The target was peptide deformylase 2 from Corynebacterium efficiens.

Target sequence: MTVRPIVIHGDPVLHNPTREVTEPISELQELIADMYETMEVANGVGLAANQIGVSKRIFVFNCPDDEGTMHRGCFINPVLETSEIPETMPADDGSDEEGCLSVPGEGFPTGRADWAKVTGLNEDGEEWSMEGTGFLARCFQHEVGHLDGVVYTDTLIGRWKRLAKKTIKANGWTEPGLTWTPGVDEDPFGHDV

Starting minibinder sequence: NEEEIFEILLKLFKKMAKEARKDSKALNEVSKFFYKLAKEYLSDEKLRKKMEAAIFIEMHRIF

The predicted pose of the binder on its target:
Amino acid sequence: MTVRPIVIHGDPVLHNPTREVTEPISELQELIADMYETMEVANGVGLAANQIGVSKRIFVFNCPDDEGTMHRGCFINPVLETSEIPETMPADDGSDEEGCLSVPGEGFPTGRADWAKVTGLNEDGEEWSMEGTGFLARCFQHEVGHLDGVVYTDTLIGRWKRLAKKTIKANGWTEPGLTWTPGVDEDPFGHDV
Amino acid sequence: NEEEIFEILLKLFKKMAKEARKDSKALNEVSKFFYKLAKEYLSDEKLRKKMEAAIFIEMHRIF
């Protein structure tokens, strides 16, 4: 298993829907293992395959629910259900701040549904589903968004949308070719734990 | 009781983390401090895990 470079905002692989997996899942084991390793070394709670430059409908997660239970798994060809996003989202106090490995070092208040359910195949090729609320639901919405070619900054509203657009332009995240590699490059979010 | 301790620690952590949010070094120090407090004051494993998850979530809102 190998840590793979994280693709930064501006690469077409992040801004277009991923391809459905139609090949035997046995052929995906090295990719999935690399995705888990990359997510762990990057200190992320989720990772979509297109964030490492692979246009396949696969995401992995290792994410706590609000009760403190860690949930770890893989969804291949996921289908997402959500509740409605509350009109009060995002909160003004920073409690709904969300970051992305492909928008390194940044975070913005992001409106998400309070409930989400994902259905798809696991890495053993078995159908399964998981539903969650709160932070876990946020994770599922973020990752399936990536697989649909949506970066979370595309979903921002008001002043946060304007600030994110300015930040993206200022960092040159409008062109393909930029990456960072967890464990090799300095952590852009400042983690040391 | 430990549920009251948990609520106090959680409230204090969220306040201090909000104030430190834009300074990753300060946020790391706040987080380390509250991990230590959870270990010291929350003997109930379920409550300690909930506190540790809240700290982890604040540190790792990164997908």

All structures and binding outcomes described here were computed, and none was measured.

## Step 1: K18->Y/K32->E

Binder K18, in helix 1, grazed target D93, while K32, in helix 2, formed a salt bridge with target D192. The pair of substitutions was expected to enhance affinity and became part of the parent sequence. Y18 lay against target D93 and G94, whereas E32 had no lasting partner. The ring's broad surface may have outweighed the lost salt bridge, though neither substitution was tested alone.

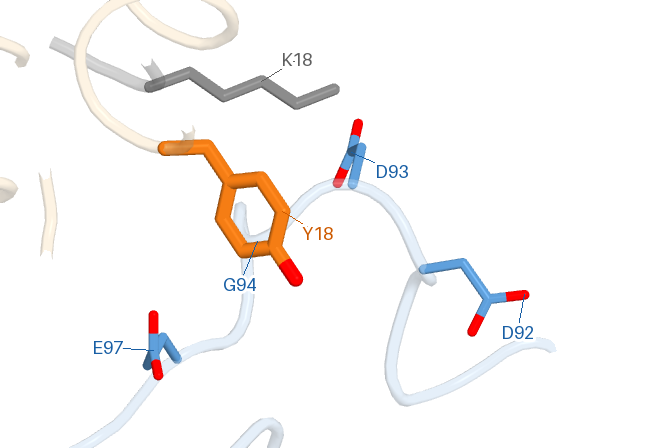
Binder K18->Y near target D92, D93, G94 and E97, with the old side chain in gray, the new one in orange and target residues in blue. Here and below, any dashes link polar atoms that lie close in one sampled model; only those that persist from model to model count as bonds in the text.

## Step 2: K50->R/I57->F

In binder helix 3, K50 rested against target E67, and I57 against target P64 and F135. A large reduction in affinity was expected, and the parent sequence was kept. The binder could not be placed reliably, leaving no contacts to interpret. One possibility is that a rigid ring did not fit the space occupied by isoleucine.

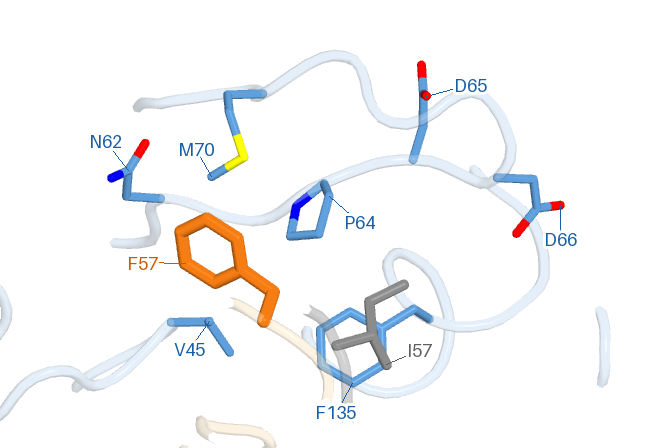
Binder I57->F, with target residues including V45, P64, M70 and F135.

## Step 3: I57->Y

This step changed only binder I57, the neighbor of target P64 and F135. Tyrosine was expected to reduce affinity sharply and was discarded. Again no reliable binding arrangement emerged, but here position 57 alone was responsible. Together with step 2, this suggested that the hydrophobic patch had too little room for an aromatic ring.

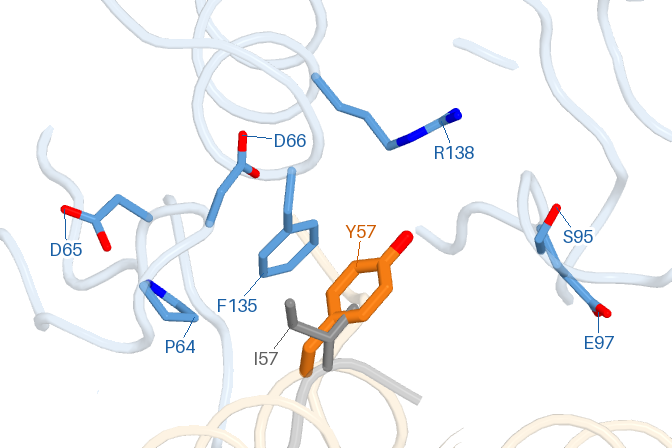
Binder I57->Y, with target residues including P64, D66, F135 and R138.

## Step 4: M59->S/F63->Y

Binder M59, at the end of helix 3, hydrogen-bonded through its backbone to target H191. The binder's terminal F63 occupied a pocket lined by target V45, E98, F135, R138, C139 and H142. Affinity was expected to stay about the same, so the parent sequence stood. S59 and Y63 reproduced those contacts, probably because a backbone bond needs no particular side chain and tyrosine retains the ring.

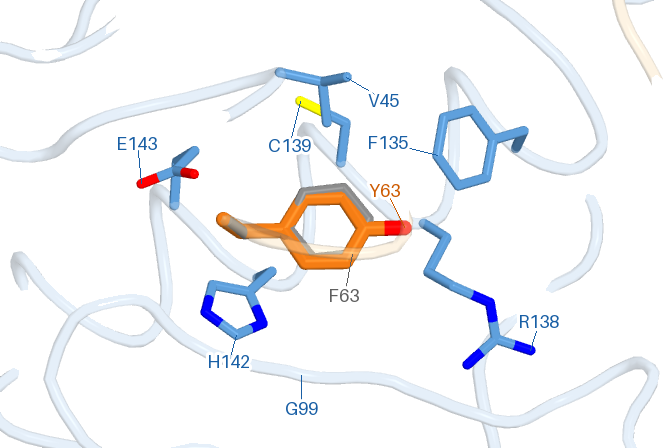
Binder F63->Y, with target residues including V45, F135, C139 and H142.

## Step 5: Y18->H/H60->K

Binder Y18 lay on target D93 and G94, and H60, in the binder's terminal loop, leaned on target H191. These substitutions were expected to reduce affinity and were dropped. H18 traded target D93 for a hydrogen bond to E97, and K60 moved to target V45. Backbone hydrogen bonds from the binder to target H191 and Q51 also disappeared, suggesting that its tail was less well seated.

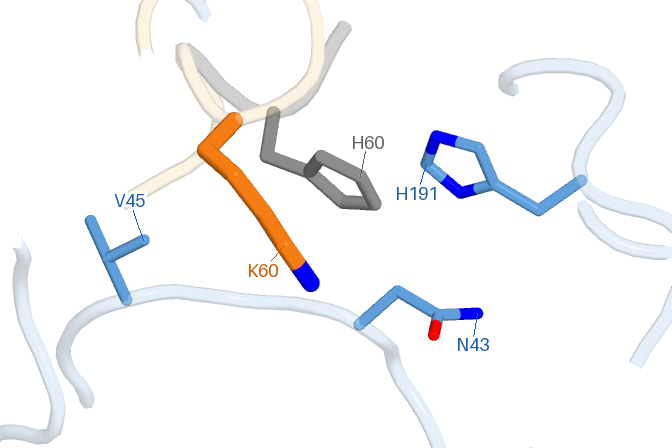
Binder H60->K beside target N43, V45 and H191.

## Step 6: K49->R/F63->R

Binder K49, in helix 3, only brushed target E67 and G68, while F63 filled the pocket. The variant was expected to reduce affinity, leaving the parent sequence in place. R49 hydrogen-bonded to target T69. R63 left the pocket for new contacts, including a salt bridge with target D187, and binder I62 moved toward the vacated site. Those polar contacts apparently did not compensate for removing the ring.

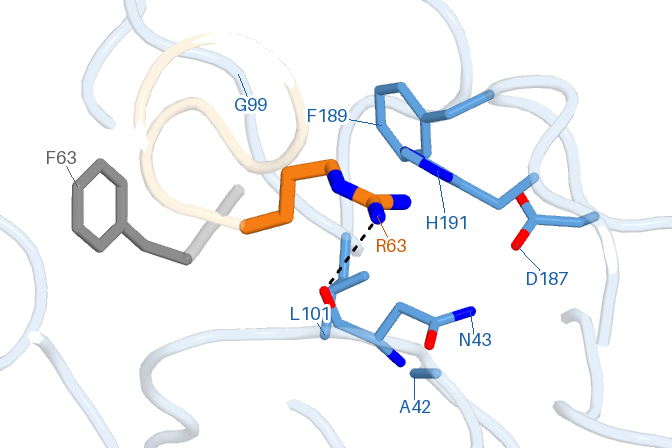
Binder F63->R, with target residues including N43, L101, D187 and H191.

## Step 7: Y18->F/H60->R

The substitutions removed the hydroxyl of binder Y18, which touched target D93 and G94, and replaced binder H60, next to target H191. Reduced affinity was expected, and neither was retained. F18 made no persistent contact, while R60 hydrogen-bonded to target N43. The hydroxyl may have helped hold the ring against this polar loop, but losing histidine could also explain the result.

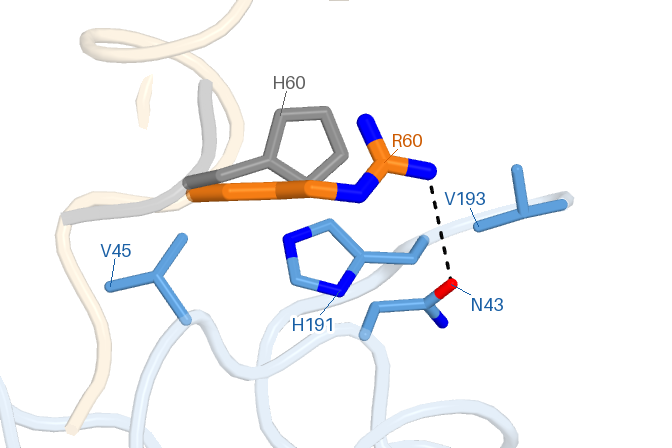
Binder H60->R near target N43, V45, H191 and V193.

## Step 8: K50->G/F56->L

Along binder helix 3, K50 contacted target E67 and F56 contacted target P64. Little change in affinity was expected, and the parent sequence remained. G50 lost its partner, but L56 touched target P64 and G68, and binder A53 picked up target E67. Gains and losses along the helix may have roughly balanced.

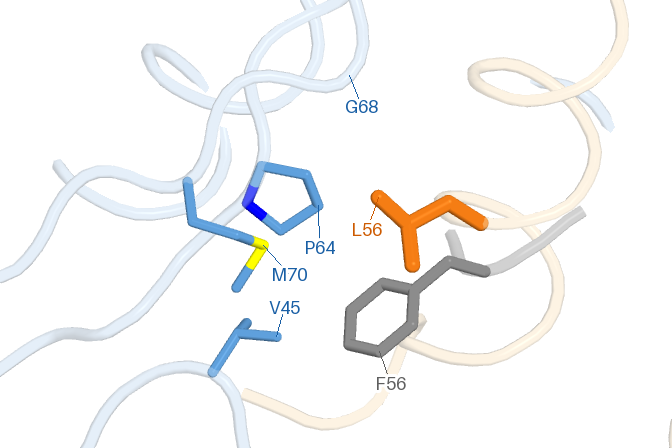
Binder F56->L beside target V45, P64, G68 and M70.

## Step 9: R21->A/K46->R

Binder R21, in helix 1, made only glancing contact with target E97, as K46 in helix 3 did with target E67. The pair was expected to leave affinity essentially unchanged and was not adopted. A21 had no regular partner and R46 remained marginal, so neither position seemed to contribute much, despite the acidic residues nearby.

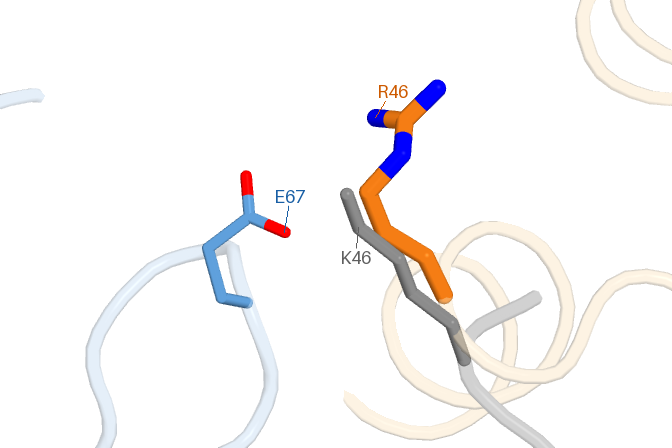
Binder K46->R with target E67.

## Step 10: R21->L/F63->W

Binder R21 skimmed target E97, and F63 sat in the pocket beside target C139 and H142. Expected affinity hardly moved, and the parent sequence was kept. L21 settled against target E97, while W63 preserved the pocket contacts and also reached target E143. The pocket appeared to accept a larger aromatic group without an evident benefit.

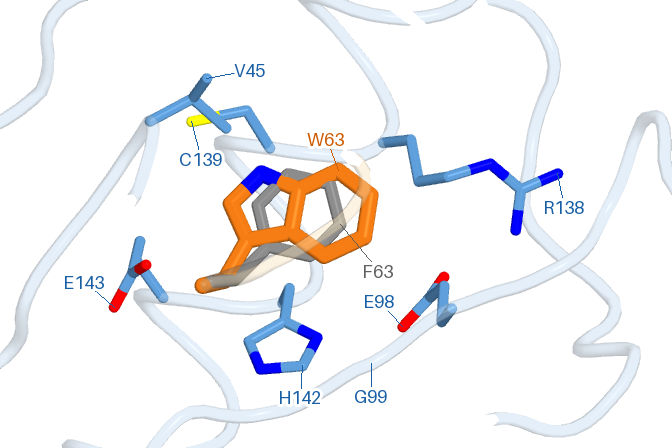
Binder F63->W, with target residues including V45, C139, H142 and E143.

## Step 11: I57->L/F63->N

Binder I57 touched target P64 and F135, and the ring of binder F63 also met F135, within the pocket. Together the substitutions were expected to reduce affinity, and both were set aside. L57 kept the isoleucine's partners. N63 formed new hydrogen bonds but gave up the ring's packing, and the binder shifted. Poor filling of the pocket by a small polar side chain seemed the likelier cause.

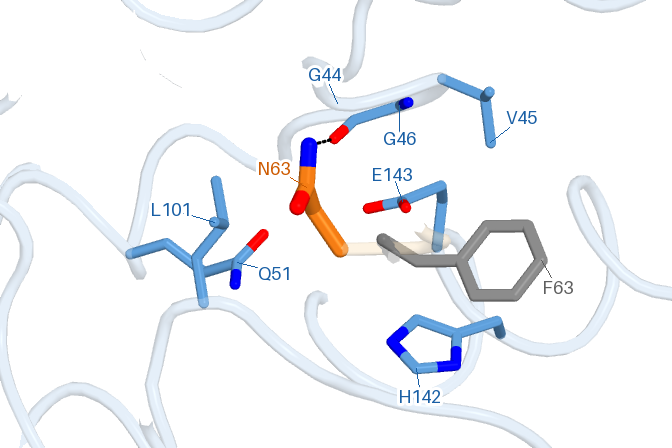
Binder F63->N, with target residues including G44, G46, Q51 and L101.

## Step 12: K49->H/H60->Q

Binder K49 lay at the fringe of target E67 and G68, and H60 rested on target H191. This variant was expected to reduce affinity greatly and went no further. H49 and Q60 made only faint contacts, and binder M59 lost its backbone bond to target H191. Histidine at 60 may have helped position the tail, although these modest contact changes did not explain so large a drop.

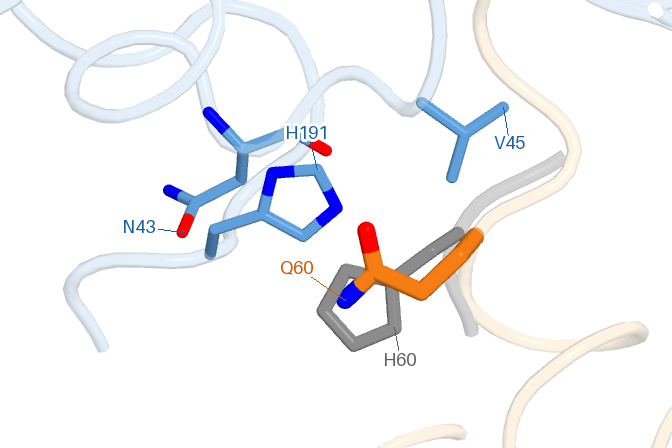
Binder H60->Q near target N43, V45 and H191.

## Step 13: M59->T/I62->N

Binder M59 bonded through its backbone to target H191. In the terminal loop, I62 paired backbones with target V45 and touched target L101 and F189. Enhanced affinity was expected, and both substitutions entered the parent sequence. Those contacts survived, and N62 added a hydrogen bond to the backbone of target N43. Elsewhere, binder S24 and N28 gained bonds to the backbones of target F189 and V193, and binder K50 formed a salt bridge with target E67. The amide plausibly satisfied a polar group that isoleucine could not, though T59 may have contributed.

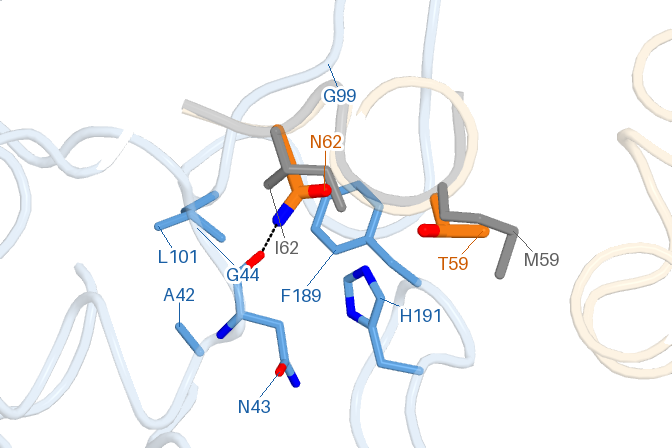
Binder M59->T/I62->N, with target residues including N43, L101, F189 and H191.

## Step 14: S24->P/H60->N

Binder S24, in helix 2, hydrogen-bonded to the backbone of target F189 and touched G190, while binder H60 now rested on target N43. The changes were expected to reduce affinity and were rejected. P24 retained the contact with target G190 but, having no hydrogen-bond donor, lost the bond. N60 only brushed its neighbors. Either loss could have mattered.

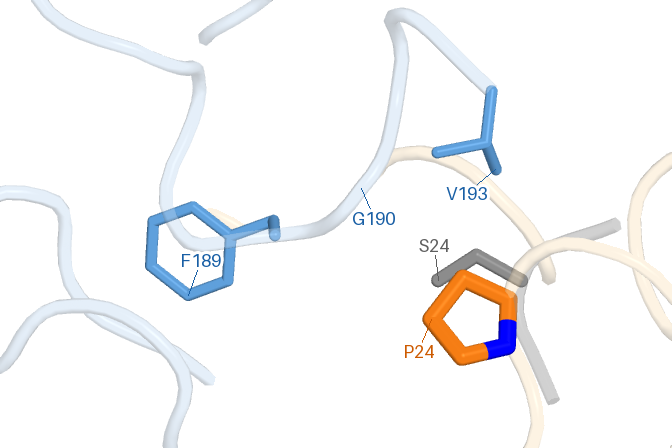
Binder S24->P beside target F189, G190 and V193.

## Step 15: K49->N/K50->Y

Binder K49 lightly touched target E67, G68 and T69, and K50 held the salt bridge to E67. A steep reduction in affinity was expected, so the parent sequence kept both lysines. N49 had no stable contact, Y50 met target E67 without charge pairing, and the bonds to target F189 and V193 vanished. Since the variant lacking K50 in step 8 was tolerated, removing both charges near an acidic patch, or adding a bulky ring, may have been the problem.

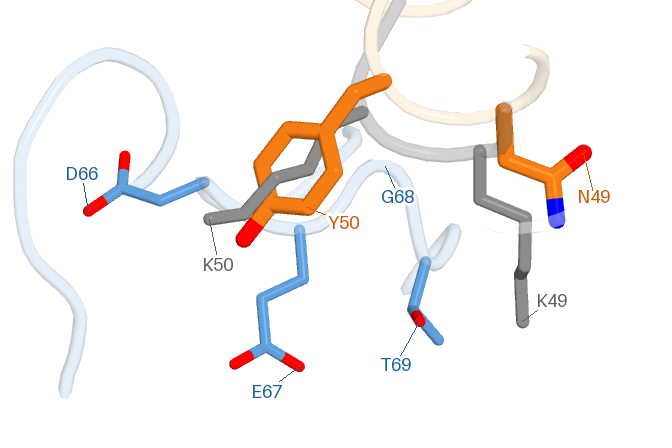
Binder K49->N/K50->Y near target D66, E67, G68 and T69.

## Step 16: T59->R/R61->Y

Binder T59 maintained the backbone bond to target H191. Loop residue R61 hydrogen-bonded to the backbones of target S95, E97 and G99, despite lying near positively charged target R138. The substitutions were expected to reduce affinity and were not kept. R59 preserved its bond, while Y61 gained packing but lost the bonds to target S95 and E97. Those bonds seemed worth more than the extra surface and relief from charge repulsion, although R59 could have shared the blame.

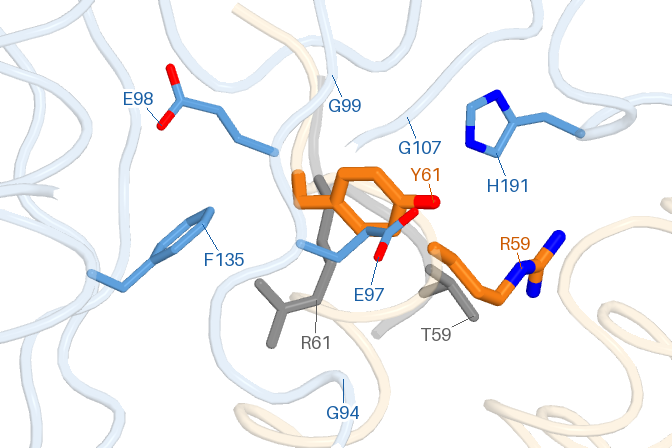
Binder T59->R/R61->Y, with target residues including E97, E98, G99, F135 and H191.

## Step 17: A53->G

Binder A53, in helix 3, sat against target G68. Removing its methyl group was expected to enhance affinity, and G53 joined the parent sequence. Glycine only grazed target P64 and G68, and binder K50 lost its salt bridge, so the contacts did not explain the gain. Glycine usually destabilizes helices, but here it may have relieved crowding.

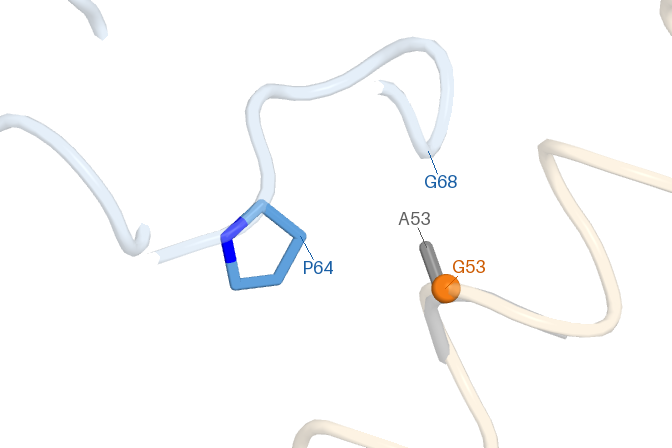
Binder A53->G beside target P64 and G68.

## The resulting design

The best design carried K18->Y/K32->E/A53->G/M59->T/I62->N, a combination expected to enhance affinity greatly over the starting minibinder.

Final sequence: NEEEIFEILLKLFKKMAYEARKDSKALNEVSEFFYKLAKEYLSDEKLRKKMEGAIFIETHRNF

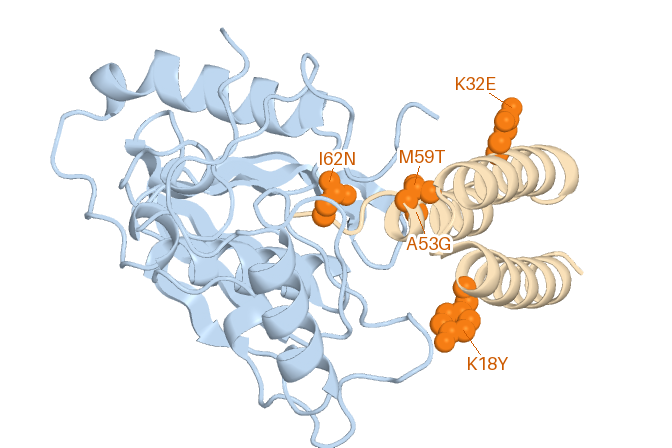
The final complex, with the target in pale blue, the binder in pale orange and side chains that differ from the start as orange spheres.

## What the predictions favored

The predictions favored a binder whose terminal loop paired with the target backbone at V45, G99 and L101 and placed an aromatic residue at position 63 in the pocket. Phenylalanine sufficed, with tyrosine and tryptophan tolerated. Beside it, binder R61 and N62 supplied side-chain hydrogen bonds to the target backbone. Every variant lacking binder H60 fared worse, though each carried another substitution.

Around that loop, the favored binder had a nonaromatic hydrophobic residue at 57 against target P64 and F135, phenylalanine or leucine at 56, and glycine at 53. Binder Y18 covered target D93 and G94, while the small polar S24 and N28 held the target's C-terminal stretch. Binder position 59 made its contact through the backbone, and positions 21 and 46 appeared permissive.

The clearest thing to avoid in the binder was an aromatic ring at 57. On the less direct evidence of paired substitutions, the predictions also disfavored arginine or asparagine at 63, tyrosine at 61, proline at 24, and replacing both lysines near target E67.